A tyrosine on a loop, sharing a surface with two strand phenylalanines, marked the site studied on the molybdopterin synthase sulfur carrier subunit from Alphaproteobacteria.

Target sequence: MKILYFAQLKESIGKDEDIIDFSSEISVNQLIQELILKGEKYRKSFKEIKNMRCAVNCEYITNYDKLLKNKDEIAFFPPVTGG

The starting design, a helical minibinder of 69 residues: SPEARLQARVVAAVRKYVNEMRDIVENAPDPEKLNKLFKKILRLIRKYGYSKESEALFLEAISYLDMVR

Co-folded model of the target and the binder:
Amino acid sequence: MKILYFAQLKESIGKDEDIIDFSSEISVNQLIQELILKGEKYRKSFKEIKNMRCAVNCEYITNYDKLLKNKDEIAFFPPVTGG
Amino acid sequence: SPEARLQARVVAAVRKYVNEMRDIVENAPDPEKLNKLFKKILRLIRKYGYSKESEALFLEAISYLDMVR
């Protein structure tokens, strides 16, 4: 599974991608929890950036219960800070 | 250089799609059309990489998606 980080998320994590495989399908919510466990930079980024945006295989999604496969490409990007 | 010309063309294409998204939001908001244009932008950035210019345009595109959520 390829995970891409954009904008301020890329800067706060310190890299623009990760490649992580799982033994079974996981949801977007479960992926976020796994990323939070990778380290303090991930935890701060994902807990402090409100209304994180997500795309799966370049499709913008709003349902974070969507199940993911190891072949999928997931992009995370923060919203424009306007409040 | 060929790389710089490619990136300039990528930025121009991203800007064109962002301008189309703006026109949709301002005239007749349509989330399906906005999502299709956003997909085109993300495919370009994924395939060719991004610059400071294309990243700024990408954030603008996200703002238009937020206006219709």

All structures were predicted, and every verdict on binding was computed from their interfaces rather than measured. Each step edited the incumbent, the best binder so far, and was compared with it.

## Step 1: R46I and F58L

Together, R46I in helix 2 and F58L in helix 3 were predicted to be highly beneficial, and both were kept. The starting design had no reliable placement, but now Ile46 rested on target Leu4, and Leu58 on target Phe6 and Phe77. Aliphatic side chains plausibly suited these nonpolar strand residues, though neither edit could be credited alone.

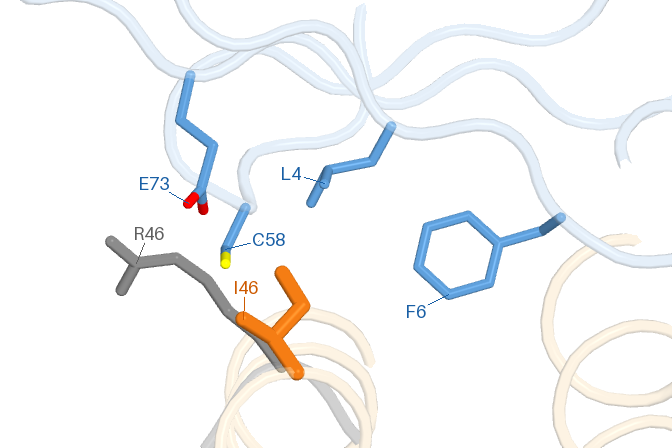
R46I near target Leu4, Phe6, Cys58 and Glu73, with the old side chain gray, the new one orange and target residues blue. These views use one predicted model apiece and draw its polar contacts as dashes; the description keeps to bonds found in a majority of the models.

## Step 2: F38V

F38V, in helix 2, gave a far poorer predicted binder. Phenylalanine had lain against target Tyr60 and Phe77, whereas valine, probably too short, made no lasting contact. Binder Lys39, Leu42 and Tyr50 also lost interactions, suggesting wider loosening.

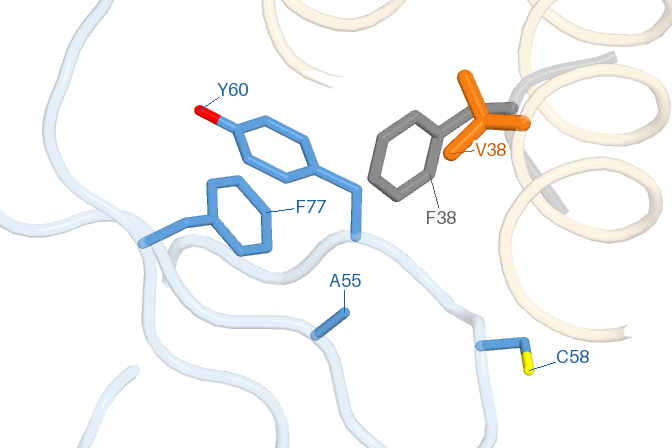
F38V with target Ala55, Cys58, Tyr60 and Phe77.

## Step 3: D66Y

The helix 3 edit D66Y was predicted to be strongly deleterious. Aspartate had formed a salt bridge with target Arg53 and a hydrogen bond to target Tyr60. With a bulky, uncharged ring in its place, the binder could not be positioned with confidence.

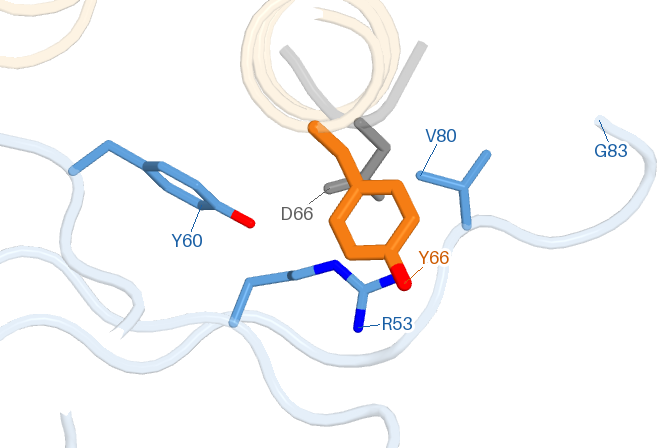
D66Y beside target Arg53, Tyr60 and Val80.

## Step 4: F38V and Y50E

With F38V and the loop edit Y50E, the design was predicted to bind far worse. Tyr50 had touched target Phe6 and hydrogen-bonded to target Lys10; glutamate offered a salt bridge to that lysine instead. Val38 again lacked a stable partner. Since F38V alone had been so costly, the effect of Y50E remained unclear.

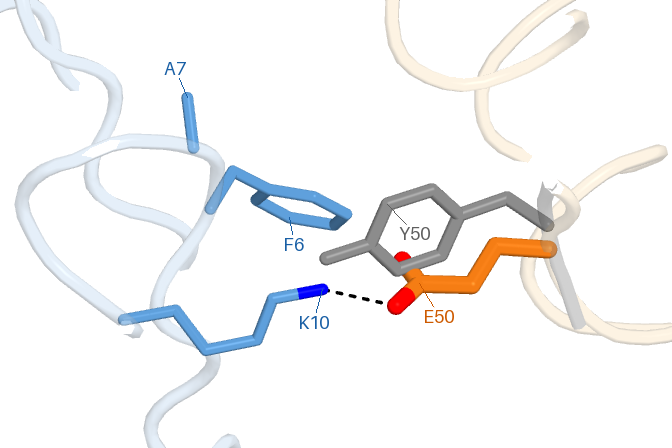
Y50E with target Phe6, Ala7 and Lys10.

## Step 5: N35W

N35W, in helix 2, made a much poorer predicted binder. Asparagine had only grazed target Tyr60, yet tryptophan left no dependable binding arrangement. The large indole may have lacked room there.

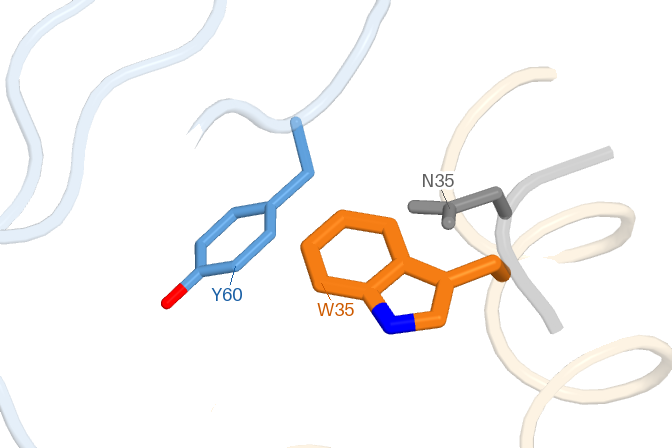
N35W next to target Tyr60.

## Step 6: I62F

A design carrying I62F in helix 3 was predicted to bind much worse. Isoleucine had nestled among target Arg53, Tyr60, Phe77 and Val80. Phenylalanine lost Val80, and binder Phe38, Lys39 and Leu42 shed contacts too, as though the ring had pried helix 2 away.

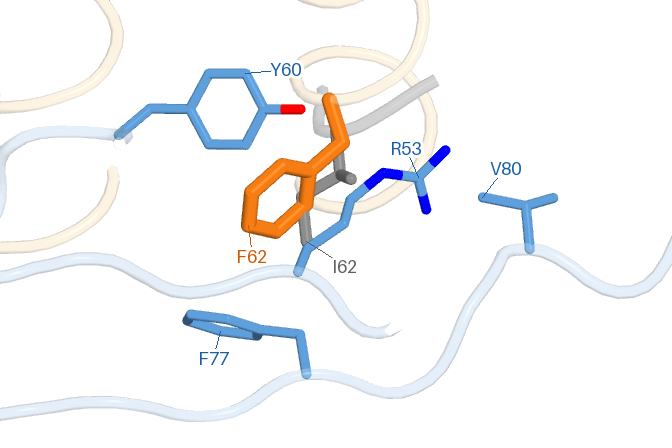
I62F among target Arg53, Tyr60, Phe77 and Val80.

## Step 7: E55F

E55F, in helix 3, was predicted to be neutral and was not kept. Phenylalanine stayed against target Ala7 but traded a hydrogen bond to its backbone for contact with target Phe6. Binder Lys39 and Leu42 parted from target Glu59 and Phe6, respectively, so gains and losses may have cancelled.

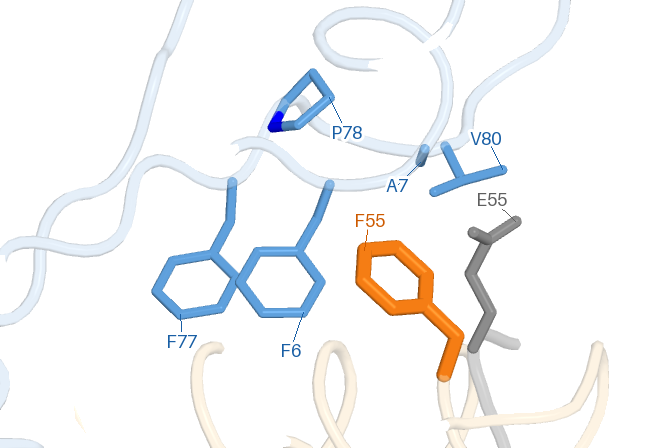
E55F near target Phe6, Ala7 and Phe77.

## Step 8: S63V

Predicted binding was essentially unchanged by S63V in helix 3, and the incumbent stayed. Valine settled against target Val80, which serine had merely brushed, but the added nonpolar contact brought no evident advantage.

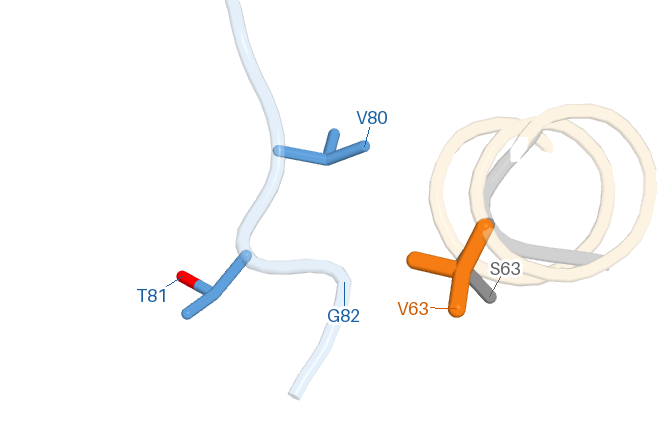
S63V with target Val80, Thr81 and Gly82.

## Step 9: L42E

In helix 2, L42E was predicted to be severely deleterious. Leucine had covered target Phe6, Cys58 and Phe77, while the glutamate variant had no credible placement. Burying a carboxylate on this nonpolar patch would probably strip away its water without compensation.

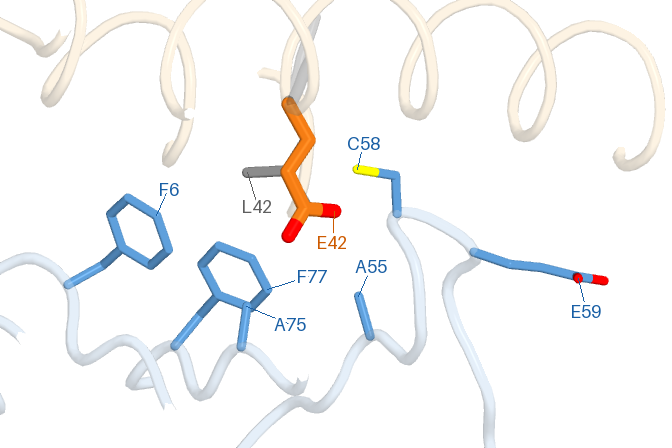
L42E facing target Phe6, Cys58 and Phe77.

## Step 10: F38L and D66E

Pairing F38L with D66E produced a far poorer predicted binder. Leu38 retained target Tyr60 but lost Phe77. Glu66 preserved the salt bridge to target Arg53 but neither the packing against it nor the hydrogen bond to Tyr60. Shape and length apparently mattered even within a chemical class, although the two effects could not be separated.

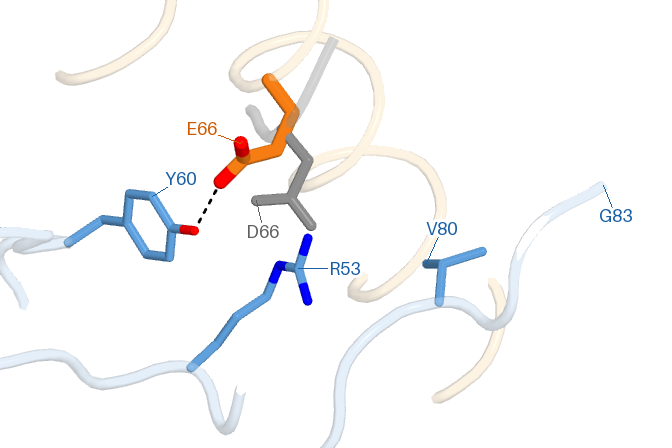
D66E beside target Arg53, Tyr60 and Val80.

## Step 11: I62R

The I62R variant was predicted to bind far worse, and its position on the target became uncertain. Arginine would have put a long, charged side chain where isoleucine had met target Tyr60, Phe77 and Val80, perhaps also repelling target Arg53.

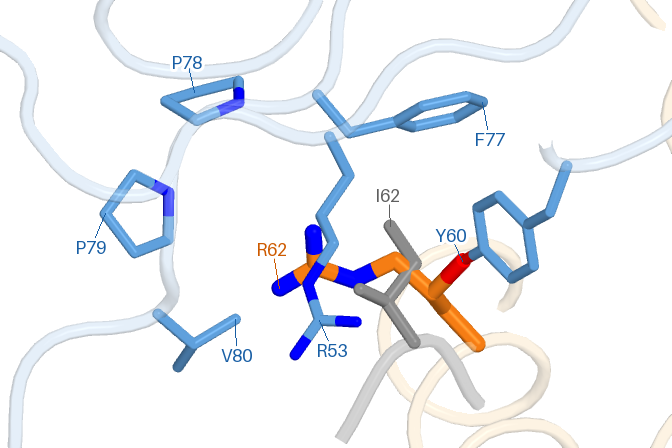
I62R among target Arg53, Tyr60, Phe77 and Val80.

## Step 12: P31Y

P31Y, in helix 2, was predicted to be beneficial and joined the incumbent. Proline had made no consistent contact, whereas tyrosine leaned on target Tyr60. Binder Asn35 now also packed against Tyr60 and hydrogen-bonded to its backbone. This fuller hold on the loop seemingly outweighed the lost hydrogen bond from binder Glu55 to target Ala7.

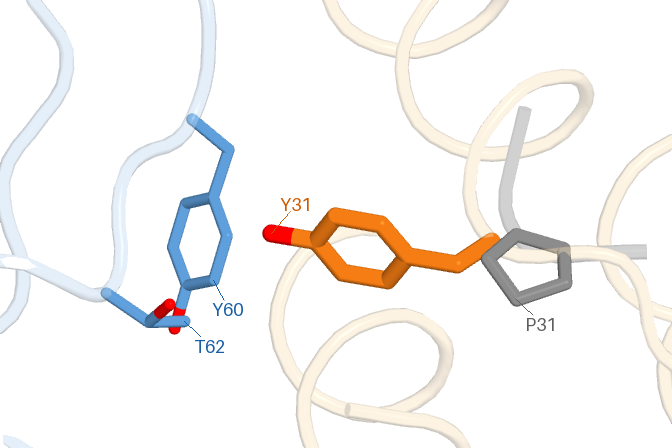
P31Y near target Tyr60 and Thr62.

## Step 13: Y50A

The loop edit Y50A yielded a better predicted binder and was carried forward. In the incumbent, Tyr50 had contacted target Phe6 and hydrogen-bonded to the Ala7 backbone; alanine only skimmed target Lys10. However, binder Glu55 regained its bond to Ala7 and formed a salt bridge with Lys10, while binder Phe38 reached target Ala55. Removing the ring may have let these residues seat better.

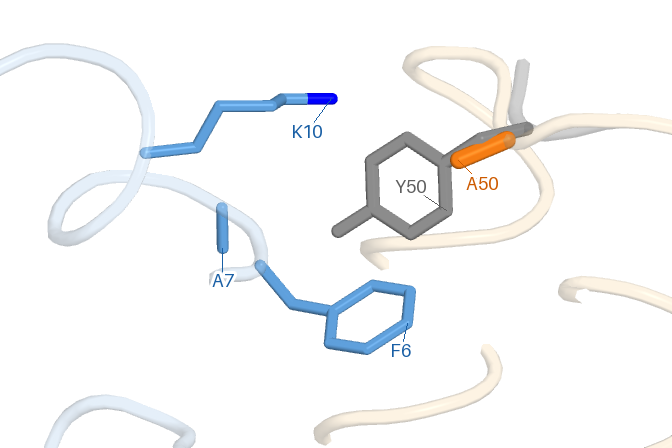
Y50A with target Phe6, Ala7 and Lys10.

## Step 14: I46W

I46W was predicted to be strongly deleterious. Tryptophan kept isoleucine's contact with target Leu4 and added target Cys58 and Glu73. The contacts did not explain the result, though excess bulk was one possibility.

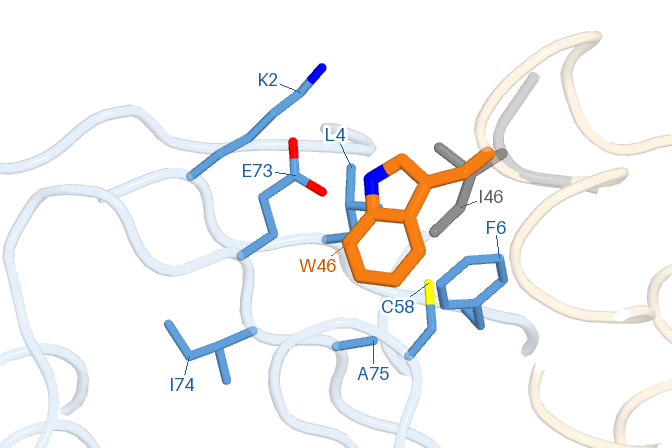
I46W near target Leu4, Cys58 and Glu73.

## Step 15: E55D and I62E

Combining E55D and I62E made predicted binding much worse. Asp55 reproduced glutamate's interactions. Glu62 gained a salt bridge to target Arg53 and a hydrogen bond to Tyr60 but lost Val80, and binder Asn35 released Tyr60. The cost of burying charge at position 62 was a plausible cause, though that edit was not tested alone.

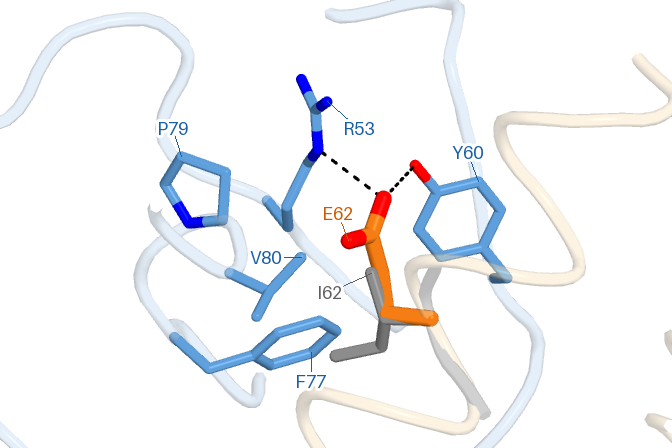
I62E among target Arg53, Tyr60, Phe77 and Val80.

## Step 16: I46Q and L65A

I46Q, together with L65A in helix 3, gave a much poorer predicted binder. The two positions still touched target Leu4 and Tyr60, respectively, so the contacts offered no explanation. Both edits reduced nonpolar surface, and either could have been responsible.

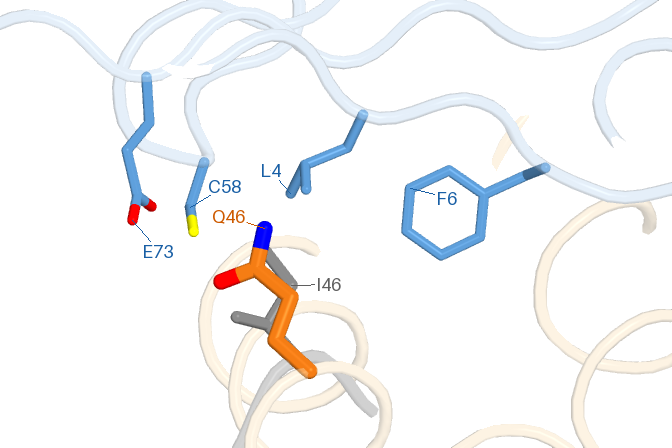
I46Q with target Leu4, Phe6, Cys58 and Glu73.

## Step 17: E55K and R69K

With E55K and the loop edit R69K, the design was predicted to bind worse. Lys55 still touched target Ala7 but lacked the backbone hydrogen bond and the salt bridge to target Lys10. Lys69 stayed on target Thr62 and no longer held a like charge near target Arg53. The charge reversal at position 55 therefore seemed the likelier cause, without being isolated.

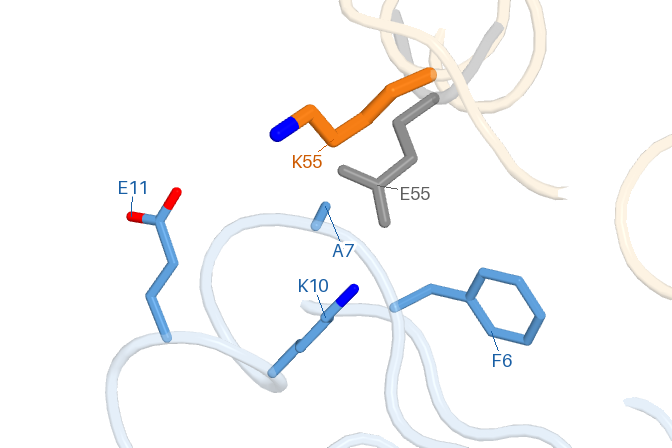
E55K near target Ala7, Lys10 and Glu11.

## Step 18: L58R and L65K

L58R and L65K were jointly predicted to be highly deleterious. Leu58 had lain on target Phe6 and Phe77, and Leu65 on target Tyr60. With both positions charged, no trustworthy complex emerged, consistent with this aromatic surface preferring nonpolar partners.

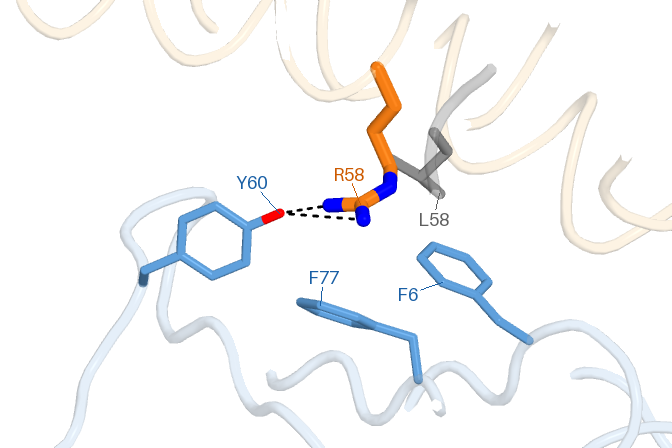
L58R facing target Phe6, Tyr60 and Phe77.

## The final design

The best of the series was the incumbent from step 13, carrying P31Y, R46I, Y50A and F58L. It had a confidently modelled interface and was predicted to bind far better than the start.

Final sequence: SPEARLQARVVAAVRKYVNEMRDIVENAPDYEKLNKLFKKILRLIIKYGASKESEALLLEAISYLDMVR

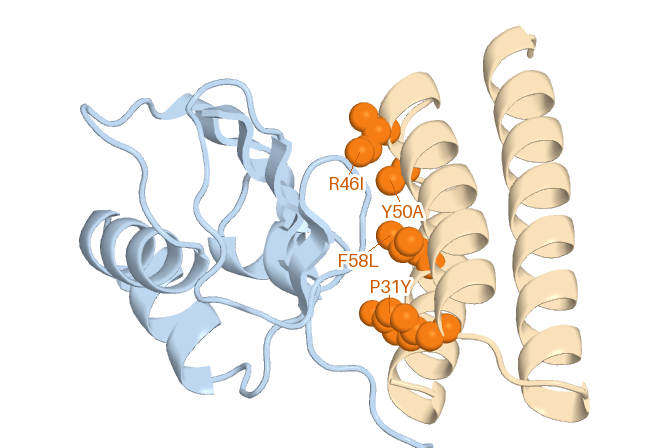
The final complex, with the target pale blue, the binder pale orange and side chains that differ from the start as orange spheres.

## What the target wanted

The predictions favored a nonpolar face built from helices 2 and 3. Binder Phe38, Leu42, Leu58 and Ile62 surrounded target Phe77 and between them reached target Phe6 and Tyr60, while binder Ile46 and Leu65 covered target Leu4 and Tyr60. An aromatic ring suited position 38, and medium aliphatic side chains suited the others.

Around this face, the preferred design paired Asp66 with target Arg53 and Tyr60, Asn35 with the Tyr60 backbone, and Glu55 with target Ala7 and Lys10, although phenylalanine had earlier been tolerated at 55. Alanine was favored over tyrosine at 50, and tyrosine over proline at 31, even though Tyr31 was not among the final contacts.

The predictions argued against charge at binder position 42 or 62, and probably at 58 or 65, against large rings at 35, 46, 62 or 66, and against shrinking Phe38. Extra contacts or salt bridges were no assurance of better predicted binding.